# A nanobody against a Rieske domain-containing protein

The target is a Rieske domain-containing protein from Candidatus Curtissbacteria.

Target sequence: MPRVKVAFFNEIAEGGLKKVEAGGEPIALYKLGGQIYATSNTCTHEGCIIDENHQMHNDVVECTCHGSQFDIKTGAVILPPAIEPLKTYKTEVVGEEIYVEV

Starting nanobody, numbered sequentially rather than by an antibody scheme: QLQLVETGGGLVKPGGSLRLSCVVSGFTLSDYAMAWVRQAPGKELEWVSTINQGRGRTYYEDSVRGRFTISTDNAKNTLYLQMSSLKPEDTAVYYCARYRYDEELKLAVFDPWGQGTQVTVSS

Co-folded model of the target and the binder:
Amino acid sequence: MPRVKVAFFNEIAEGGLKKVEAGGEPIALYKLGGQIYATSNTCTHEGCIIDENHQMHNDVVECTCHGSQFDIKTGAVILPPAIEPLKTYKTEVVGEEIYVEV
Amino acid sequence: QLQLVETGGGLVKPGGSLRLSCVVSGFTLSDYAMAWVRQAPGKELEWVSTINQGRGRTYYEDSVRGRFTISTDNAKNTLYLQMSSLKPEDTAVYYCARYRYDEELKLAVFDPWGQGTQVTVSS
């Protein structure tokens, strides 16, 4: 279970999203309530790039290509047309650094 | 009893227009995101458009963007799809549907659905 440093905690605004790369995978990091969450950065509907096409609604990310919505903590589909959940990743904040398990 | 009734389908030549209506009863239209989906002969269901009044957003499948417009009249509890510049590939049965989050499945589903209205675009 290797963890990879991907960002500094203060690089991500509260309620915001930042794309990172880990293990060759594009990952979206979210900060909400001082906590860090991580999902795939690729929408499961038609592969739209989430960090470039999104709107945040607290713990929900909306992919604005076609309007699919996902829970950022679980990856669950909140609103279609996506059918499959986003992959999620474990995160850890150590000091000022964010790590993701890939 | 929840009911969605689609009307407005028909036969139209390429380049023509139709407006589909979906009259909703048993729930308040504005409380839910709503969709149009379609099924062409021998094909799987295809999502067409969503209106999310709570978020103030509309979305379209790529092939219909710029040609179709989803809208509502909340006073009449009616969902619409205005279709223009129709093409033969738009031939399908069109359904309106309500989005609902299913707590057991942990995902959104379409529930309920209408019975559909046939749109045929033929030269």

Every structure and outcome here comes from computation, not from measurement at the bench.

## CDR3 and the target's V77–P80 loop

Y99T is expected to strengthen the complex greatly, and this variant becomes the incumbent. The starting nanobody has no reliable placement on the target, whereas the variant docks with T99, in CDR3, against target P80. Tyrosine may fit poorly beside this loop, though there is no starting pose in which to check that.

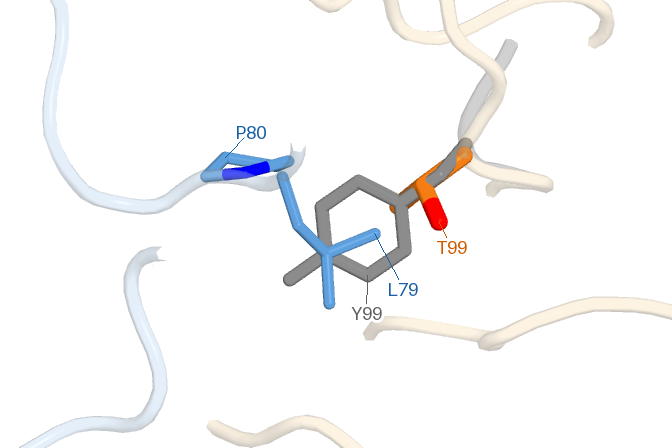
Y99T beside target L79 and P80, with the old side chain in gray, the new one in orange and target residues in blue. These views use one predicted model apiece and draw its polar contacts as dashes; the text follows the consensus of the predictions, so the two can differ.

Together, A33R, N52M, R57Y and F110Y in the binder are expected to lower affinity sharply. In the incumbent, A33 of CDR1 rests on target L79, N52 of CDR2 grazes target Q69 and L79, and F110 of CDR3 lies against target P80. R57, also in CDR2, hydrogen-bonds to target Q55 and forms a salt bridge with target E62. The variant no longer docks convincingly. Putting arginine against a leucine and removing the salt bridge are both plausible costs, but they cannot be separated here.

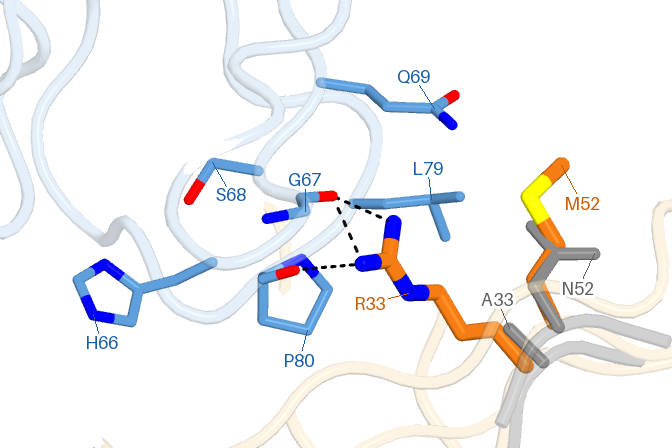
A33R and N52M near target H66–Q69, L79 and P80.

Upon Y101L, the complex is predicted to form less readily. Y101 in CDR3 leans on target I78, while leucine only brushes target V77 and I78. The shorter side chain probably cannot cover the surface that the ring reaches.

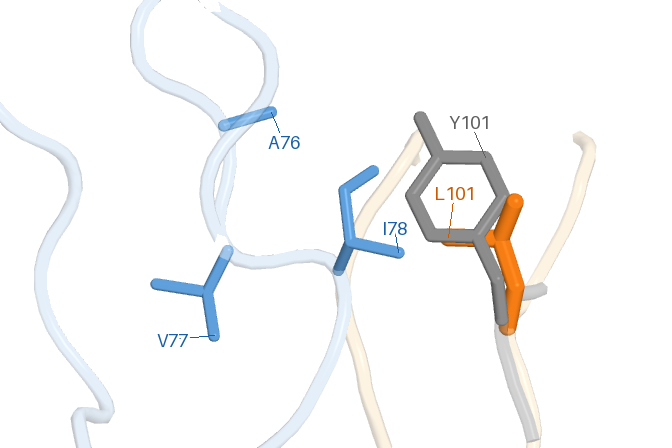
Y101L beside target A76, V77 and I78.

Once A108M is made, the binder is expected to grip far more loosely than the incumbent. A108 in CDR3 makes a backbone-to-backbone hydrogen bond with target V77 and nestles against target V77, I78 and L79. With methionine, no dependable pose emerges. Two backbones this close probably leave little room for a long side chain.

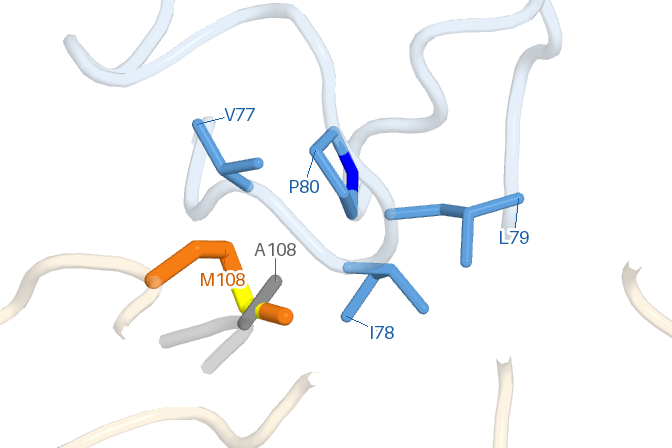
A108M beside the target's V77–P80 loop.

The predicted consequence of Y101V is much weaker binding. Valine still meets target I78, as tyrosine does, so the contacts do not explain why it fares even worse than leucine. Neither aliphatic residue makes up for the tyrosine in this pose.

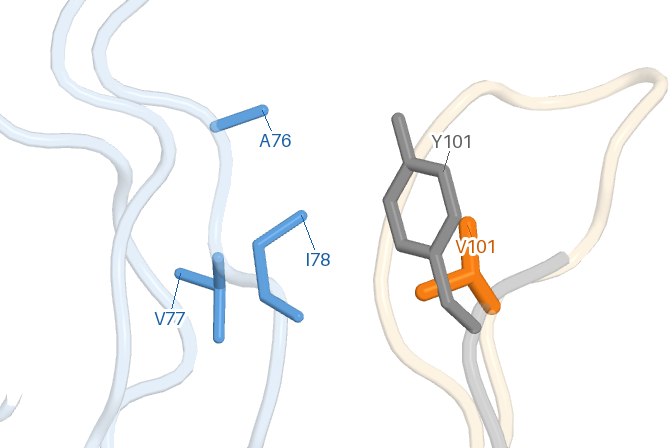
Y101V beside target A76, V77 and I78.

As a result of A33L, R55L, R57A and A108V, much predicted affinity is lost. In the incumbent's CDR2, R55 hydrogen-bonds to target H57, and R57 engages target Q55 and E62. The variant removes both polar side chains, enlarges both alanines that face target L79, and cannot be placed with confidence. Lost polar bonds, crowding or both could be responsible.

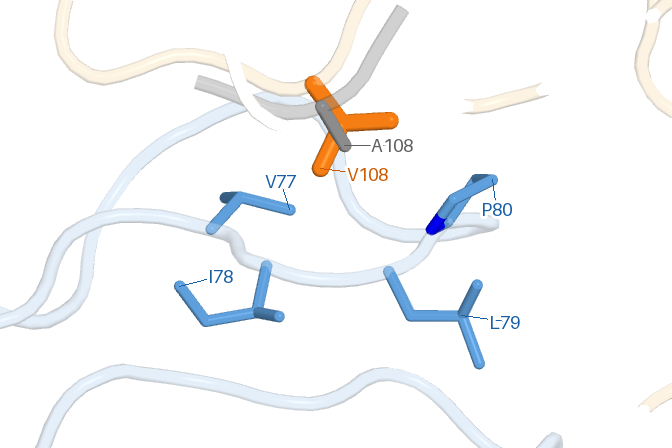
A108V beside the target's V77–P80 loop.

A108I alone is expected to weaken the complex severely. Alanine's close fit against target V77, I78 and L79 gives way to an uncertain pose. A branched side chain thus fails as the flexible methionine does, suggesting that space matters more here than added hydrophobicity.

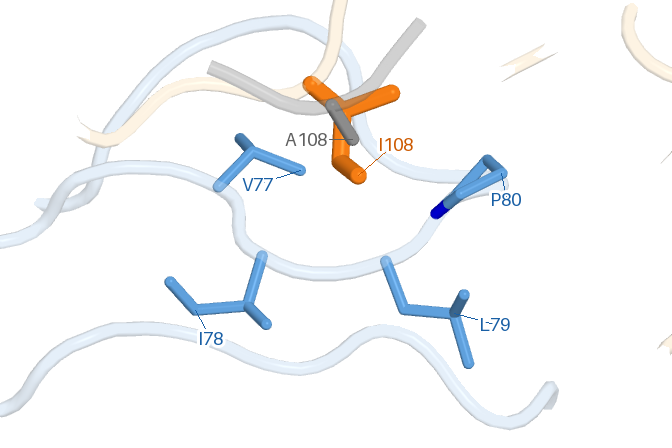
A108I beside the target's V77–P80 loop.

Combining L29V, Q53E, T99Y and Y101F in the binder is expected to lower affinity greatly. Positions 29 in CDR1 and 53 in CDR2 make no consistent contact before or after, and F101 keeps the contact with target I78. The restored Y99 touches target L79 as well as P80. Meanwhile, binder A108 trades its packing against target V77 for P80, and binder F110 loses P80. Tyrosine may be displacing its neighbours, which would fit the poor starting design, but this variant does not isolate it.

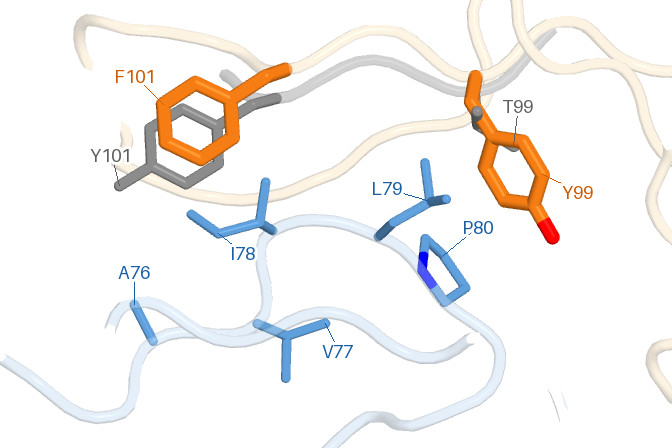
Y101F and T99Y along target A76–P80.

## CDR3 positions 107–110 and the CDR2 flank

Upon L107R, the complex is predicted to form more readily, and the variant takes over as incumbent. Both leucine and arginine only skim target V77, so the contacts leave the gain unexplained. A polar residue may simply suit this lightly engaged CDR3 position better.

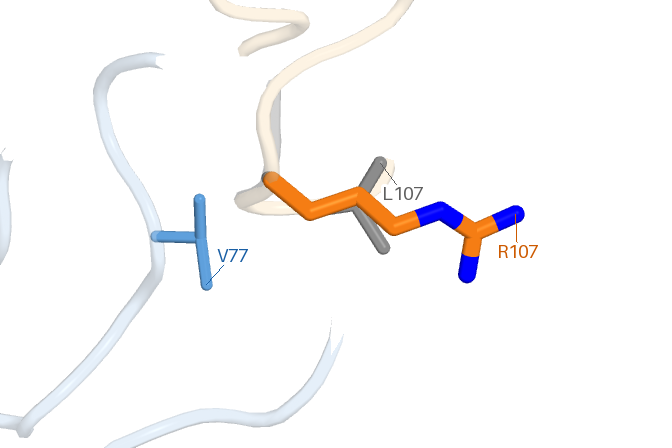
L107R beside target V77.

Once R57Q, T99F, R107N and A108G are made, the binder is expected to grip far more tightly, and all four mutations pass into the new incumbent. Binder Q57 exchanges the salt bridge with target E62 for a hydrogen bond to target Q69. F99 spreads across target V77, I78, L79 and P80, where threonine reaches only P80. N107 hydrogen-bonds to the target backbone at V77 and I83 and lies against V77 and P85. G108 gives up alanine's packing but keeps the backbone bond to target V77.

The surroundings shift too. Binder T50, N52 and Y59 close onto target L79 as A33 eases away from it, while Y59 loses target T64 and Y101 loses target I78. Glycine may make room for the phenyl ring to cover the hydrophobic loop, but the credit belongs to the set as a whole.

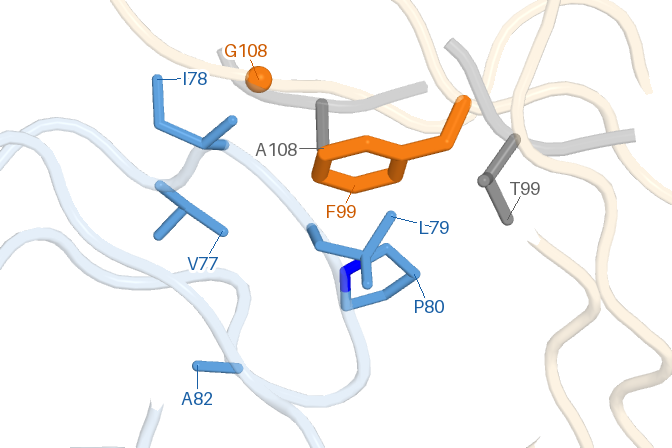
T99F and A108G beside target V77–P80 and A82.

The predicted consequence of F110R is greatly weakened binding. F110 sits against target P80 and I83, whereas arginine finds no lasting partner. Binder Y59 also loses target L79, and new contacts from binder Q57 to target E62 and from binder D62 to target H66 do not compensate. The proline and isoleucine apparently need a nonpolar cover that a charged side chain cannot supply.

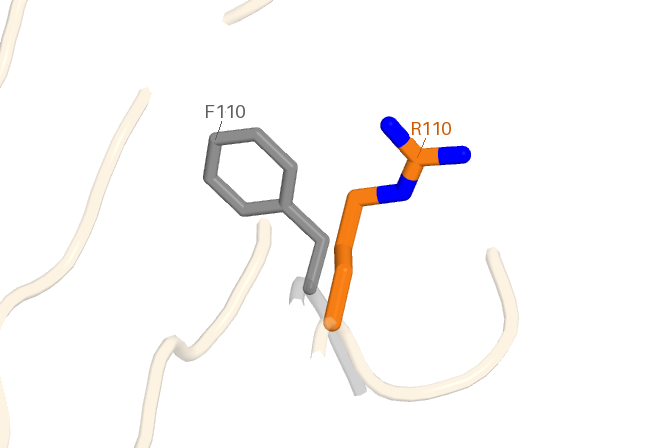
F110R, with the old binder laid onto the new pose and no target residue near enough to draw.

As a result of T50I, R55H, Q57E and N107Q, predicted affinity falls steeply. The incumbent's CDR2 places T50 against target L79 and P80, R55 against target H57, and Q57 in a hydrogen bond with target Q69. The variant has no trustworthy pose. Isoleucine could crowd the loop, or the extra methylene of Q107 could carry its amide past the target backbone, but neither idea is tested alone.

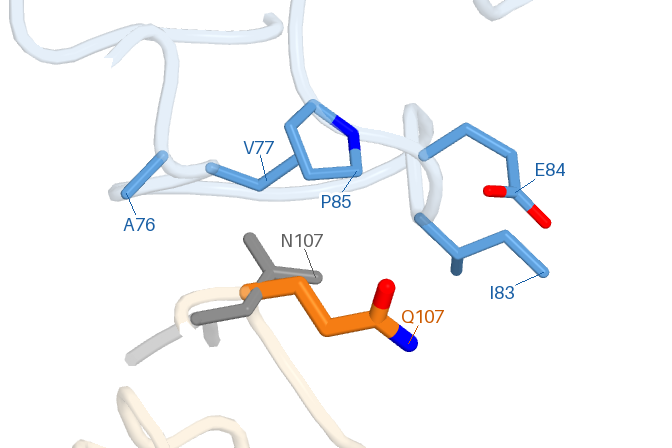
N107Q near target A76, V77 and I83–P85, with the variant laid onto the earlier design's pose.

## Around target L79 and the V77 backbone

A33G, R55S, F99Y and G108K together are expected to weaken the complex greatly. No clear docking remains. The first two mutations trim side chains that graze target L79 and rest on target H57, respectively. The others add a hydroxyl to the ring covering the hydrophobic loop and put lysine where the backbone meets target V77. These last two echo earlier losses at binder positions 99 and 108, though their individual shares are unknown.

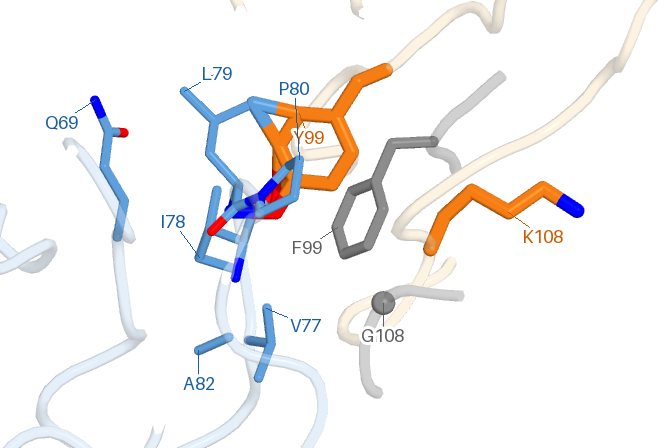
F99Y and G108K near target Q69, V77–P80 and A82.

Q57H, F99V, K106W and N107M in the binder are expected to lower affinity drastically. Again the pose is unresolved. Valine offers the target loop much less surface than phenylalanine, and methionine lacks asparagine's hydrogen-bonding amide. The variant also replaces the glutamine that bonds to target Q69 and puts a bulky ring at CDR3 position 106, where lysine just reaches target A76. Any of these could contribute.

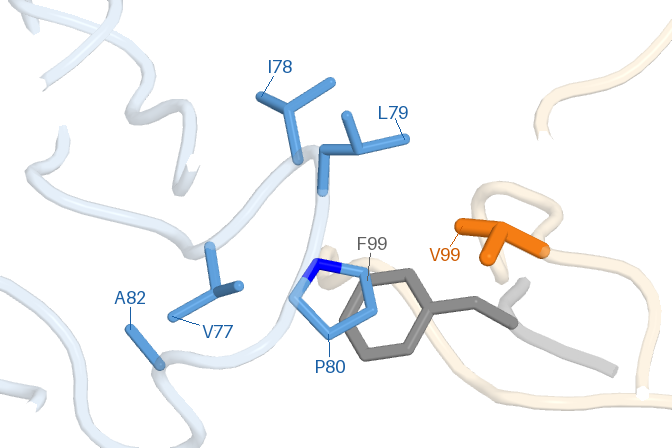
F99V beside target V77–P80 and A82.

Upon N107D, the complex is predicted to form less readily. Aspartate keeps the hydrogen bond to the backbone of target V77 and the packing against V77 and P85, but loses the bond to the I83 backbone. The two side chains have nearly the same shape, so the likely cause is the loss of asparagine's hydrogen-bond donor, perhaps compounded by the new charge.

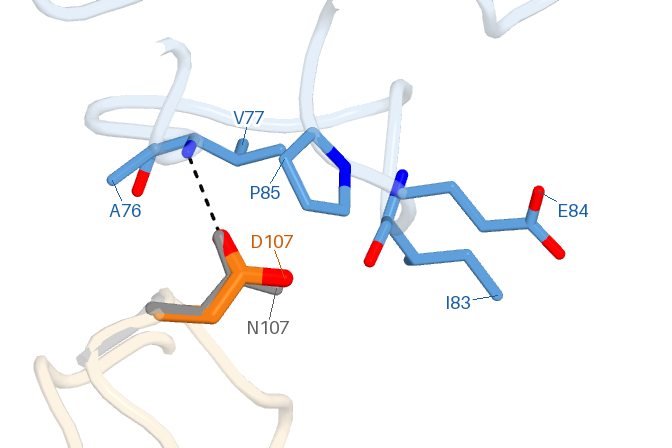
N107D beside target A76, V77 and I83–P85.

The predicted consequence of A33V, Y59F, Y101P and G108N is far weaker binding. Some contacts grow: V33 presses on target L79 and P80, and N108 keeps the backbone bond while adding hydrogen bonding and packing with target V77. However, F59 in CDR2 retains target H66 and G67 but loses L79 and tyrosine's hydrogen bond to E62. P101 loses a light touch on target A76, and binder T50 comes off L79. The missing hydroxyl, crowding or a proline-constrained CDR3 might each outweigh the added contacts.

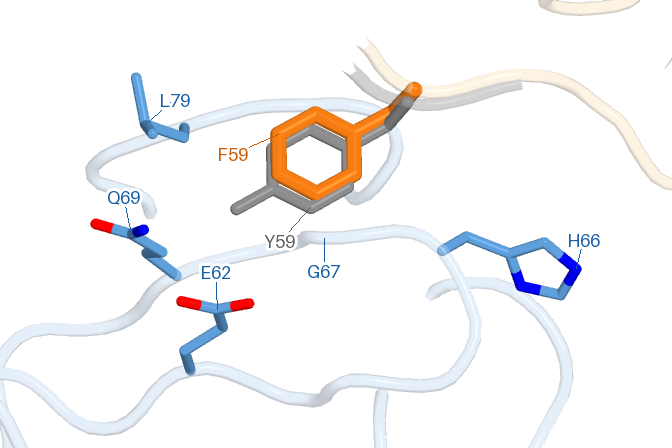
Y59F near target E62, H66, G67, Q69 and L79.

## The whole interface

The best design overall carries R57Q, Y99F, L107N and A108G relative to the start. It is predicted to bind far better than the starting nanobody, with a confidently modelled interface.

Final sequence: QLQLVETGGGLVKPGGSLRLSCVVSGFTLSDYAMAWVRQAPGKELEWVSTINQGRGQTYYEDSVRGRFTISTDNAKNTLYLQMSSLKPEDTAVYYCARFRYDEELKNGVFDPWGQGTQVTVSS

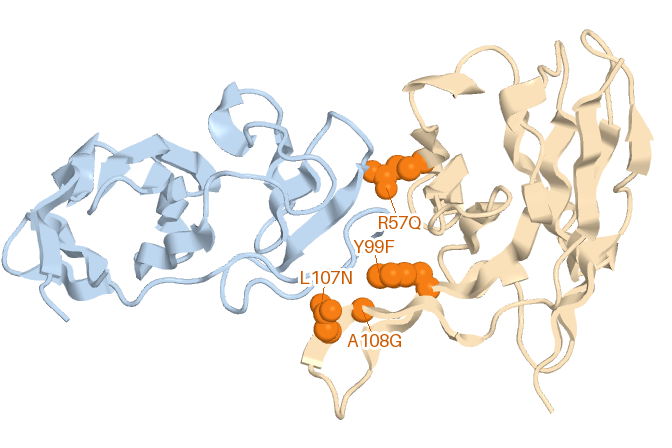
The final complex, with the target in pale blue, the binder in pale orange and side chains that differ from the start as orange spheres.

The predictions favor a binder that covers the target's hydrophobic V77–P80 loop while hydrogen-bonding to its backbone. In CDR3, that means phenylalanine at 99 across the loop, paired with glycine at 108 against target V77. It also means a nonpolar ring at 110 over target P80 and I83, and a short, neutral amide at 107 bridging the target backbone at V77 and I83.

CDR2 supports this core, although its positions are never tested singly. T50, N52 and Y59 surround target L79, R55 rests on target H57, and Q57 and Y59 hydrogen-bond to target Q69 and E62, respectively. From the framework, W47 lies against target H66 and P81, and D62 hydrogen-bonds to H66.

The predictions argue against bulk at binder position 108, tyrosine at 99, arginine at 110 and aspartate in place of N107. They also disfavor leucine or valine at 101 in the pose where Y101 reaches target I78. Despite the loop's hydrophobic surface, they favor a close fit over simply adding larger nonpolar side chains.